The surface this binder covers is made of two helical stretches of MarR, a DNA-binding transcriptional repressor from Oceanospirillales. One stretch, near the start of the chain, is rich in glutamine. The other begins with basic residues, passes through a mix of nonpolar and amide side chains, and turns acidic as it runs into a loop. Against them lies a 76-residue minibinder with three helices.

The target sequence is: MENNLYFLLNTAQQTLFRQVDQQALQLVGVSAAQITALHHLQSMNGCMQADLGDALGLGKAATSGMVSRLEKNGLVKRLPSPTDGRGYKLMLTEDGEKAIVRSRPLLNQLNVILEDGFKESELVVIRRFMHTVVDKLTAE

The starting binder is: DEFSFDPNDEESMRKALKALMKEIKKVKKKIEEDFDEEAVKIAVKLFKIFKTLLKAMRASGLEKLRKEALKFLANV

Modelled complex:
């Protein structure tokens, strides 16, 4: 069980998010999950809500809940899609952009810790593993 | 530059670490209290220098000092 990659990933993710949530709430006023969503949206601004959900690996209900919390905090706006009457386009607000900028030092701080003790060749393999997990488990 | 260090000089690295720790605390507090885009840019730079210093400590076998530095990063 301790060497099984599923349990290792689960424990690592839970530990990382717990560590980040405290600082994220203090620095930015949002959770680690919300910071992740904002950073995805920065490259996908104006995307459909469903597209953000896919990028985050979230189902429809979880995506809607996440977006509602971001909107309540004034970080994201929902706009009706002119081409899809049932969907919403998502836009970052000015405060959403500021939250992304304020989170950058925290993310850099964490990466210094995470990468310490590994050679660049090892980090390449680790990054490839992480991408492979997403690629293999994403339905097409 | 007060964040410059000689990778062959332990005291130089200790001095750089103390300066970085002090400035990182100051800049993070500034970011918490007021939005300041310049403070964010400074913080990102300081963490990059911190990473270079950690690598130098490891290469020099200064493991006690490196552990202290990592503990600071985990708690700041």
């Amino acid at each position: 069980m301790e060497n099984n990659l599923y349990f290792l990933l689960n424990t690592a993710q839970q530990t990382l998010f717990r560590q980040v949530d405290q600082q994220a709430l203090q620095l930015v006023g949002v959770s680690a999950a919300q910071i992740t969503a904002l950073h995805h949206l920065q490259s996908m601004n104006g995307c459909m809500q469903a597209d953000l959900g896919d990028a985050l690996g979230l189902g429809k209900a979880a995506t809607s809940g996440m977006v509602s919390r971001l909107e309540k905090n004034g970080l994201v706006k929902r706009l009706p899609s002119p081409t899809d009457g049932r969907g919403y386009k998502l836009m970052l607000t000015e405060d959403g952009e500021k939250a992304i900028v304020r989170s950058r030092p925290l993310l850099n701080q964490l990466n210094v810790i995470l990468e310490d003790g590994f050679k660049e060749s090892e980090l390449v393999v680790i990054r490839r593993f992480m991408h492979t997990v997403v690629d293999k488990l994403t339905a097409e | 530059d007060e964040f410059s260090f000689d990778p062959n000089d332990e005291e130089s690295m200790r001095k750089a670490l103390k300066a970085l720790m002090k400035e990182i605390k100051k800049v993070k507090k500034k970011i918490e209290e007021d939005f300041d885009e310049e403070a964010v840019k400074i913080a990102v730079k300081l963490f990059k220098i911190f990473k270079t210093l950690l690598k130098a400590m490891r290469a020099s076998g200064l493991e006690k000092l490196r552990k202290e530095a990592l503990k600071f990063l985990a708690n700041v």

All the structures and binding effects described here are computed, and none has been measured. Each round makes one mutation in the binder and compares the result with the best design so far.

Round 1 is V44I, in the binder's second helix, where Val44 rests against the target's Arg104 and Pro105. The mutant scores above the starting design, and Ile44 is carried forward. It only grazes Arg104, Pro105 and Asn108, so its own contacts do little to explain the gain. The extra carbon may adjust how the binder sits, since the backbone of binder Ala74 picks up a hydrogen bond to the target's Gln23.

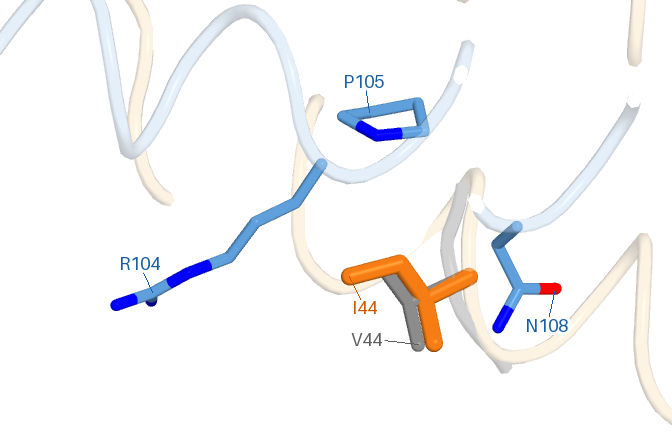
V44I beside Arg104, Pro105 and Asn108, with the old side chain in gray, the new one in orange and target residues in blue. The close-ups each come from a single predicted structure, whose polar contacts are dashed; the discussion ignores those that don't recur across predictions.

Round 2 makes F35E in the loop after the first helix. Phe35 lies against the target's Lys98, Val101 and Arg102. Predicted binding stays about level, and phenylalanine is retained. The glutamate loses Val101 but still touches the other two and forms a salt bridge with Lys98, which plausibly makes up for the lost nonpolar contact.

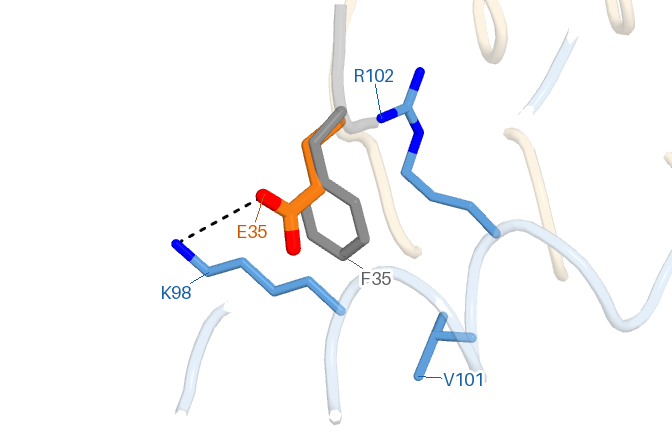
F35E with the target's Lys98, Val101 and Arg102.

Round 3 tries F47K in the second helix, where Phe47 covers the target's Pro105 and Gln109. The mutant scores far below the best design so far, and no reliable bound arrangement emerges. A likely cause is that lysine brings a charge into a sheltered spot with no partner to offset it.

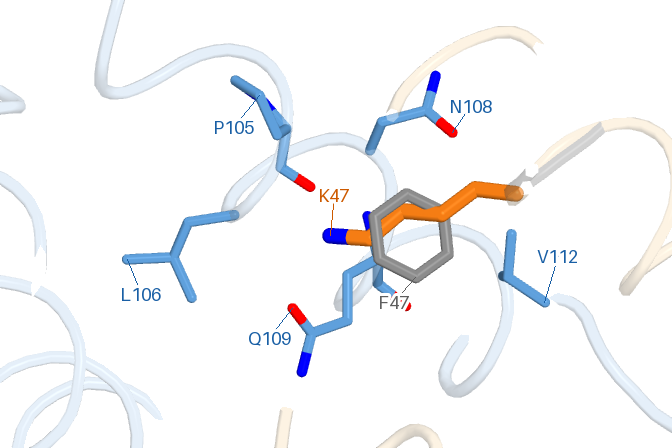
F47K laid onto the earlier design's pose, near target residues including Pro105, Asn108 and Gln109.

One turn along, binder Lys51 leans on the target's Val112 and makes a salt bridge with Glu115. Round 4 reverses its charge with K51E, which is predicted to diminish binding. Glu51 still reaches Val112, but now puts a negative charge close to Glu115. Trading an attraction for a repulsion probably contributes to the loss, and lysine stays.

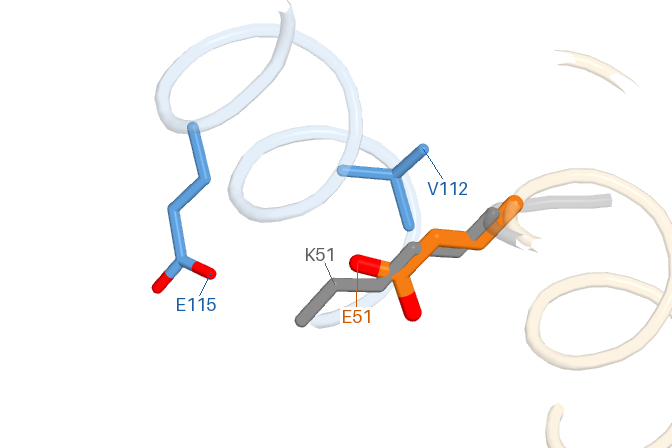
K51E next to the target's Val112 and Glu115.

Round 5 replaces Phe47, the ring over Pro105 and Gln109, through F47M. The two designs score about the same, so the mutation is not adopted. Methionine gives up Pro105, keeps Gln109 and adds Asn108, while binder Leu73 also settles against Gln109. The position seems to accept a nonpolar side chain without a ring.

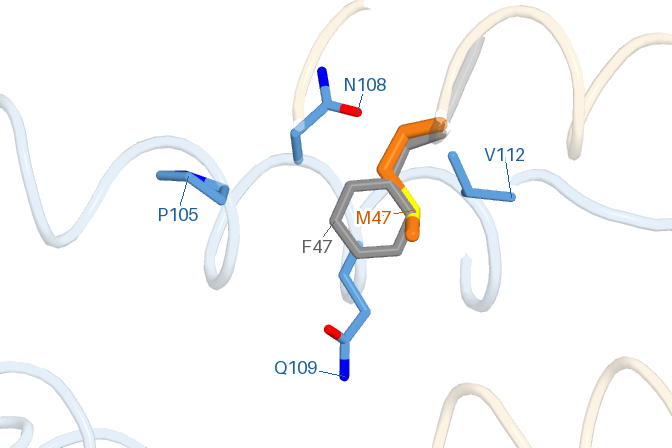
F47M among the target's Pro105, Asn108, Gln109 and Val112.

In the third helix, binder Arg66 forms a salt bridge with the target's Asp116. Round 6 tests R66N, and it underperforms in silico. Asn66 hardly reaches the aspartate, which suggests it is too short for this gap. Binder Arg58 takes over the salt bridge but loses its hydrogen bond to the backbone of Gly117, and binder Leu70 gains contact with Ile113. These adjustments apparently fall short of compensating.

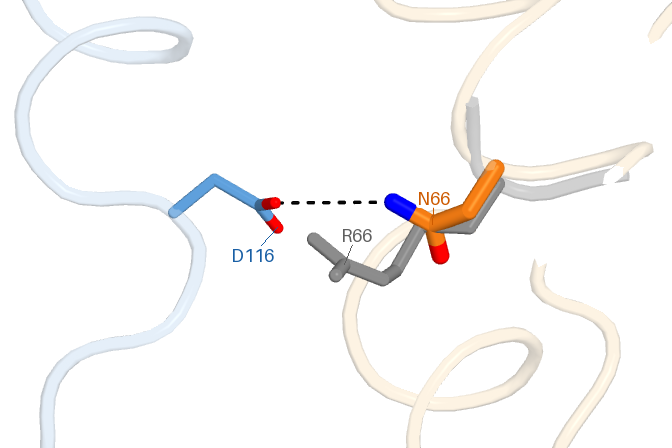
R66N and the target's Asp116.

Round 7 brings V40W to the second helix, where Val40 nestles against the target's Val101 and Pro105. The mutation is predicted to diminish binding sharply, and the complex can no longer be modelled with confidence. Tryptophan is probably too bulky for a space that suits valine, so it would hold the two helices apart.

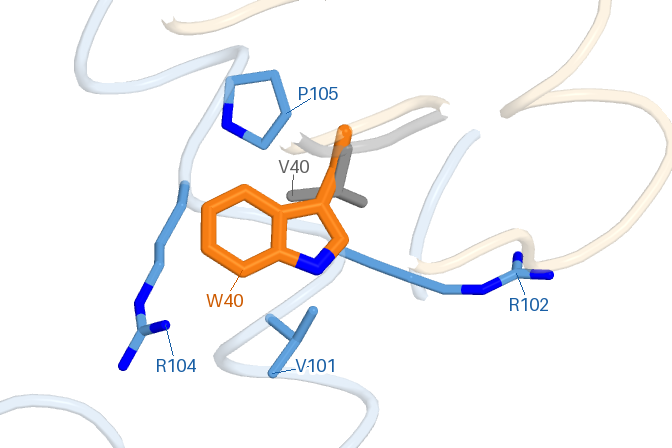
V40W with the target's Val101, Arg102, Arg104 and Pro105.

Round 8 changes the binder's C-terminal residue with V76Q. Val76 only brushes the target's Gln23 and Gln109. This mutant scores far below the best design so far. Glutamine brushes the same two residues just as lightly, so the contacts leave the drop unexplained.

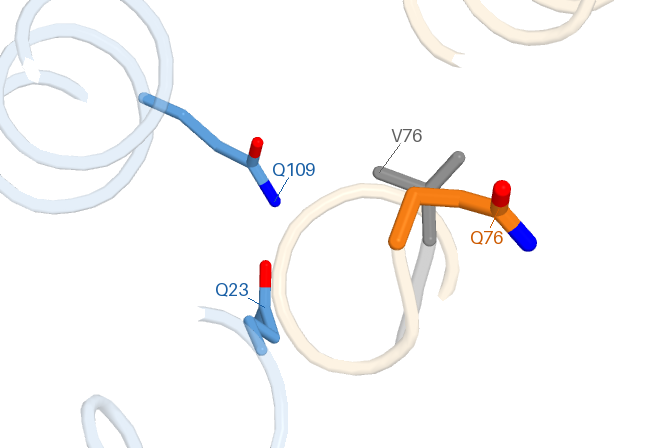
V76Q near the target's Gln23 and Gln109.

Round 9 is K28T, in the first helix. Lys28 hydrogen-bonds to the target's Gln23 and Gln109, one from each helical stretch, and also lies against Leu27. The mutant underperforms in silico by a wide margin. Threonine makes neither hydrogen bond and keeps only a faint touch on Leu27. Lysine's length seems to matter, as it carries an amino group out to the glutamines while its carbon chain covers the leucine.

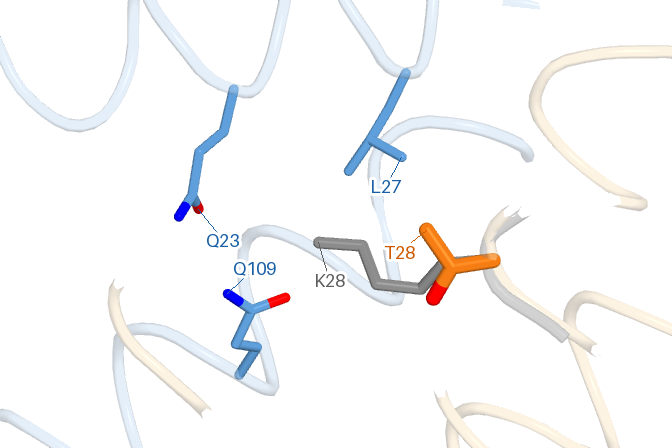
K28T with the target's Gln23, Leu27 and Gln109.

Round 10 returns to Arg66 and its salt bridge with the target's Asp116, this time with R66H. The change is predicted to boost binding, and His66 joins Ile44 in the best design so far. Histidine makes a hydrogen bond to Asp116, although binder Ala74 loses its bond to Gln23. A salt bridge is evidently optional here. Histidine may succeed because it reaches farther than asparagine and has less flexibility to give up than arginine.

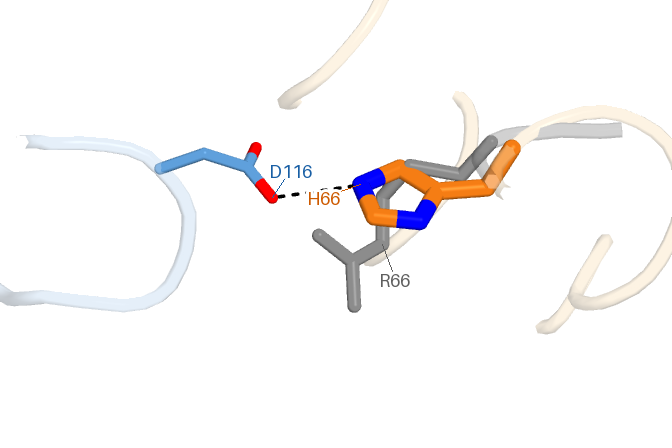
R66H and the target's Asp116.

Round 11 applies K51N to the lysine that touches the target's Val112 and pairs with Glu115. The mutant scores far below the best design so far. Asparagine keeps contact with Val112 but has no salt bridge. Both replacements tried here lose that pairing, which points to the value of a long, positive side chain. Charge alone does not explain why the neutral one suffers the larger drop, though its shorter reach may play a part.

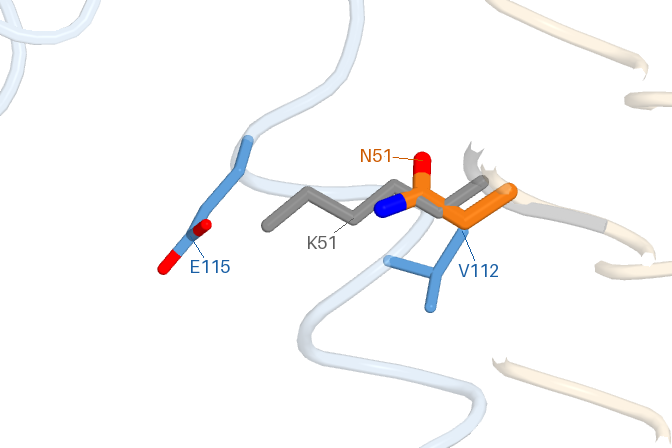
K51N next to the target's Val112 and Glu115.

In round 12, the mutation is L73A in the third helix. Leu73 sits against the target's Val112 and Ile113, and its backbone hydrogen-bonds to Gln109. The mutant underperforms in silico. Alanine preserves the backbone bond and the touch on Ile113 but loses Val112, and binder Phe47 slips off Pro105. The larger side chain likely fills out this nonpolar patch and helps keep nearby contacts in place.

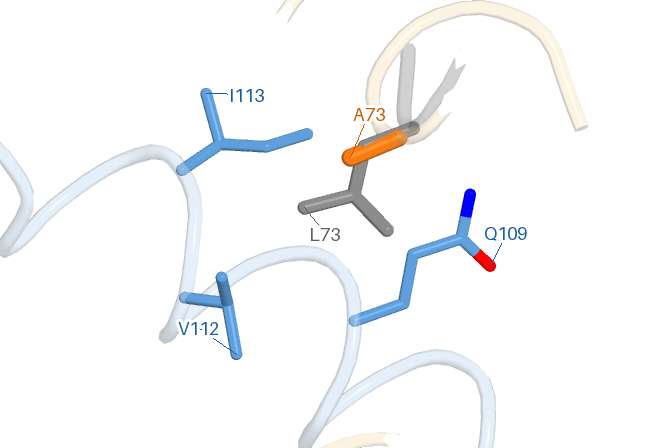
L73A with the target's Gln109, Val112 and Ile113.

Round 13 tries F47L, again at the phenylalanine on the target's Pro105 and Gln109. It outperforms the best design so far in silico, so Leu47 is kept along with Ile44 and His66. Leucine touches Pro105, Asn108 and Gln109 together, whereas phenylalanine missed Asn108 and methionine missed Pro105. Binder Ala74 also regains its backbone bond to Gln23. A compact, branched, nonpolar side chain appears to fit this part of the target helix best.

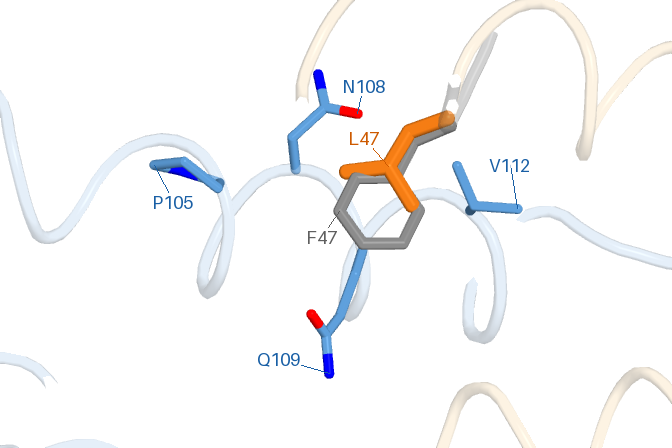
F47L among the target's Pro105, Asn108, Gln109 and Val112.

Round 14 makes R58T in the second helix, where Arg58 now simply lies against Gly117 in the target's loop. The mutation is predicted to diminish binding greatly, and the binder has no dependable placement. Threonine may be too short to reach the loop, and it also removes a positive charge near the target's acidic Asp116.

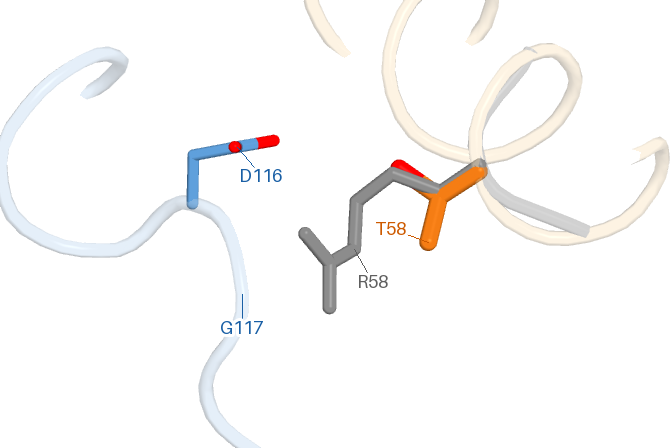
R58T laid onto the earlier design's pose, beside the target's Asp116 and Gly117.

Round 15 is E32I, in the first helix. Glu32 hydrogen-bonds to the target's Gln26 and lies against Gln26 and Leu27, while its backbone bonds to Arg102. The mutant scores below the best design so far. Isoleucine keeps Leu27 and the backbone bond but loses Gln26 entirely, and binder Ile31 comes away from Leu27. A purely nonpolar side chain has no way to hydrogen-bond to the glutamine, which probably accounts for part of the cost.

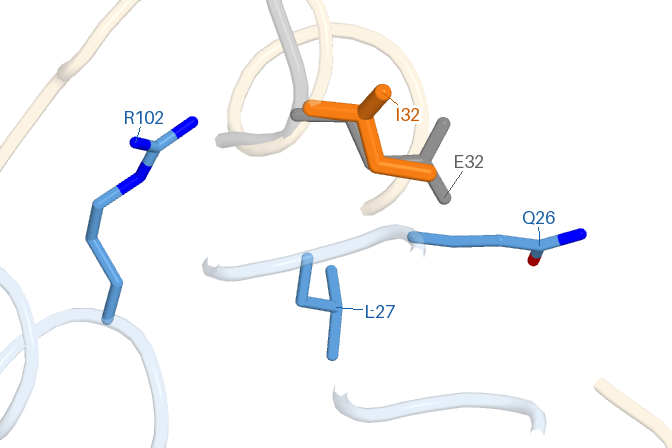
E32I with the target's Gln26, Leu27 and Arg102.

Round 16 puts R58M at the arginine resting on the target's Gly117. This mutant underperforms heavily in silico, with no trustworthy model of the complex. Methionine is long, yet it fares poorly just as threonine does, so reach alone seems insufficient. Both lack arginine's charged, hydrogen-bonding tip, which may matter more near this acidic loop than the one modest contact suggests.

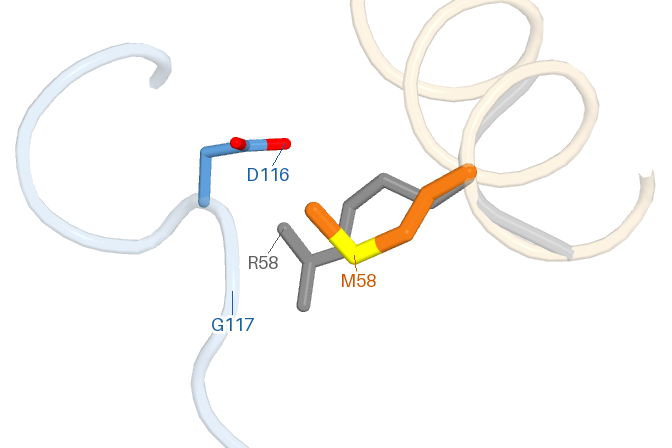
R58M laid onto the earlier design's pose, beside the target's Asp116 and Gly117.

In round 17, L70Y alters a third-helix leucine that sits against the target's Asp116. It scores far below the best design so far, and the way it would bind is uncertain. With no new contacts to inspect, a reasonable guess is that the large, rigid ring crowds the end of the target helix.

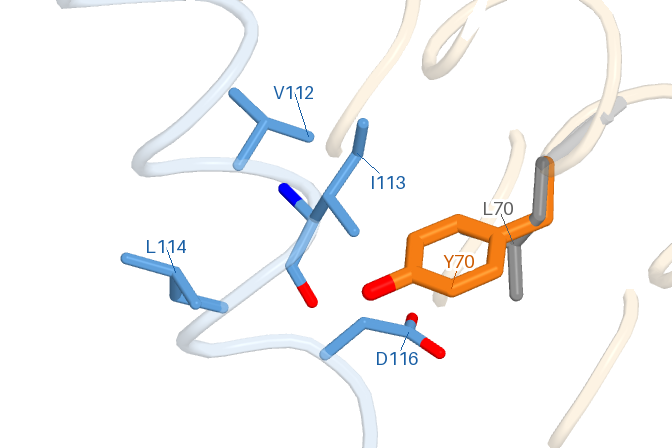
L70Y laid onto the earlier design's pose, near the target's Val112, Ile113, Leu114 and Asp116.

Round 18 tests I44A, at the isoleucine that now rests on the target's Arg104. A steep fall in binding is predicted, and the model cannot place the binder with confidence. Isoleucine ranks above valine here and alanine far below isoleucine, which suggests that nonpolar bulk is needed, either against the target or to support the binder's own helices.

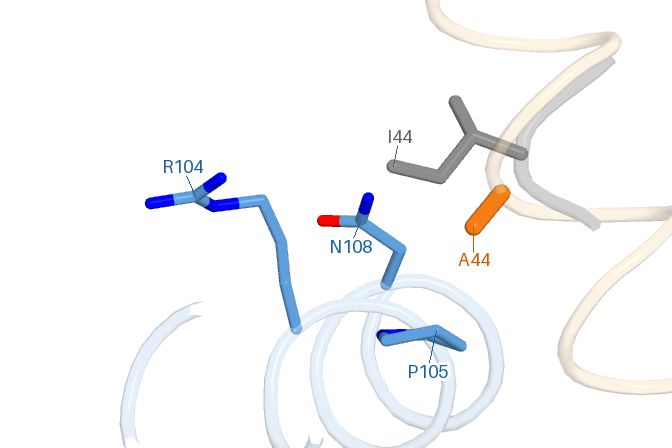
I44A beside the target's Arg104, Pro105 and Asn108.

The best design overall carries V44I, R66H and F47L. It scores far above the starting design, and its interface is predicted with confidence.

Its sequence is: DEFSFDPNDEESMRKALKALMKEIKKVKKKIEEDFDEEAVKIAIKLLKIFKTLLKAMRASGLEKLHKEALKFLANV

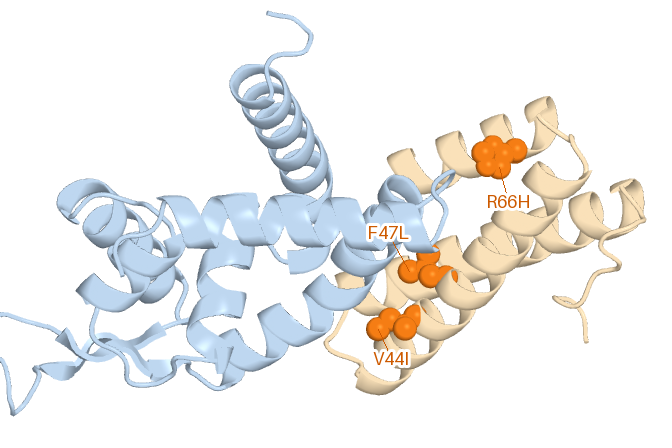
The whole final complex, with the target in pale blue, the binder in pale orange and the side chains that differ from the start as orange spheres.

Along the target's helix from Val101 to Ile113, the predictions favor nonpolar binder side chains of closely matched size: valine at 40, isoleucine at 44, and leucine at 47 and 73, with another leucine at 70 beside Asp116. They disfavor large rings at 40 and 70, trimming to alanine at 44 and 73, and a lysine at 47.

Around that core, they favor polar side chains long enough to meet their partners. Binder Lys28 reaches the target's Gln109, and Glu32 reaches Gln26. At the target's acidic end, Lys51 pairs with Glu115, His66 bonds to Asp116, and Arg58 lies on Gly117. Shortening 28, putting asparagine at 51 or 66, making 32 nonpolar, or removing the positive charge at 51 or 58 is expected to weaken binding. Position 35 is more forgiving, taking either phenylalanine or glutamate, while valine is preferred to glutamine at 76 for reasons the contacts do not reveal.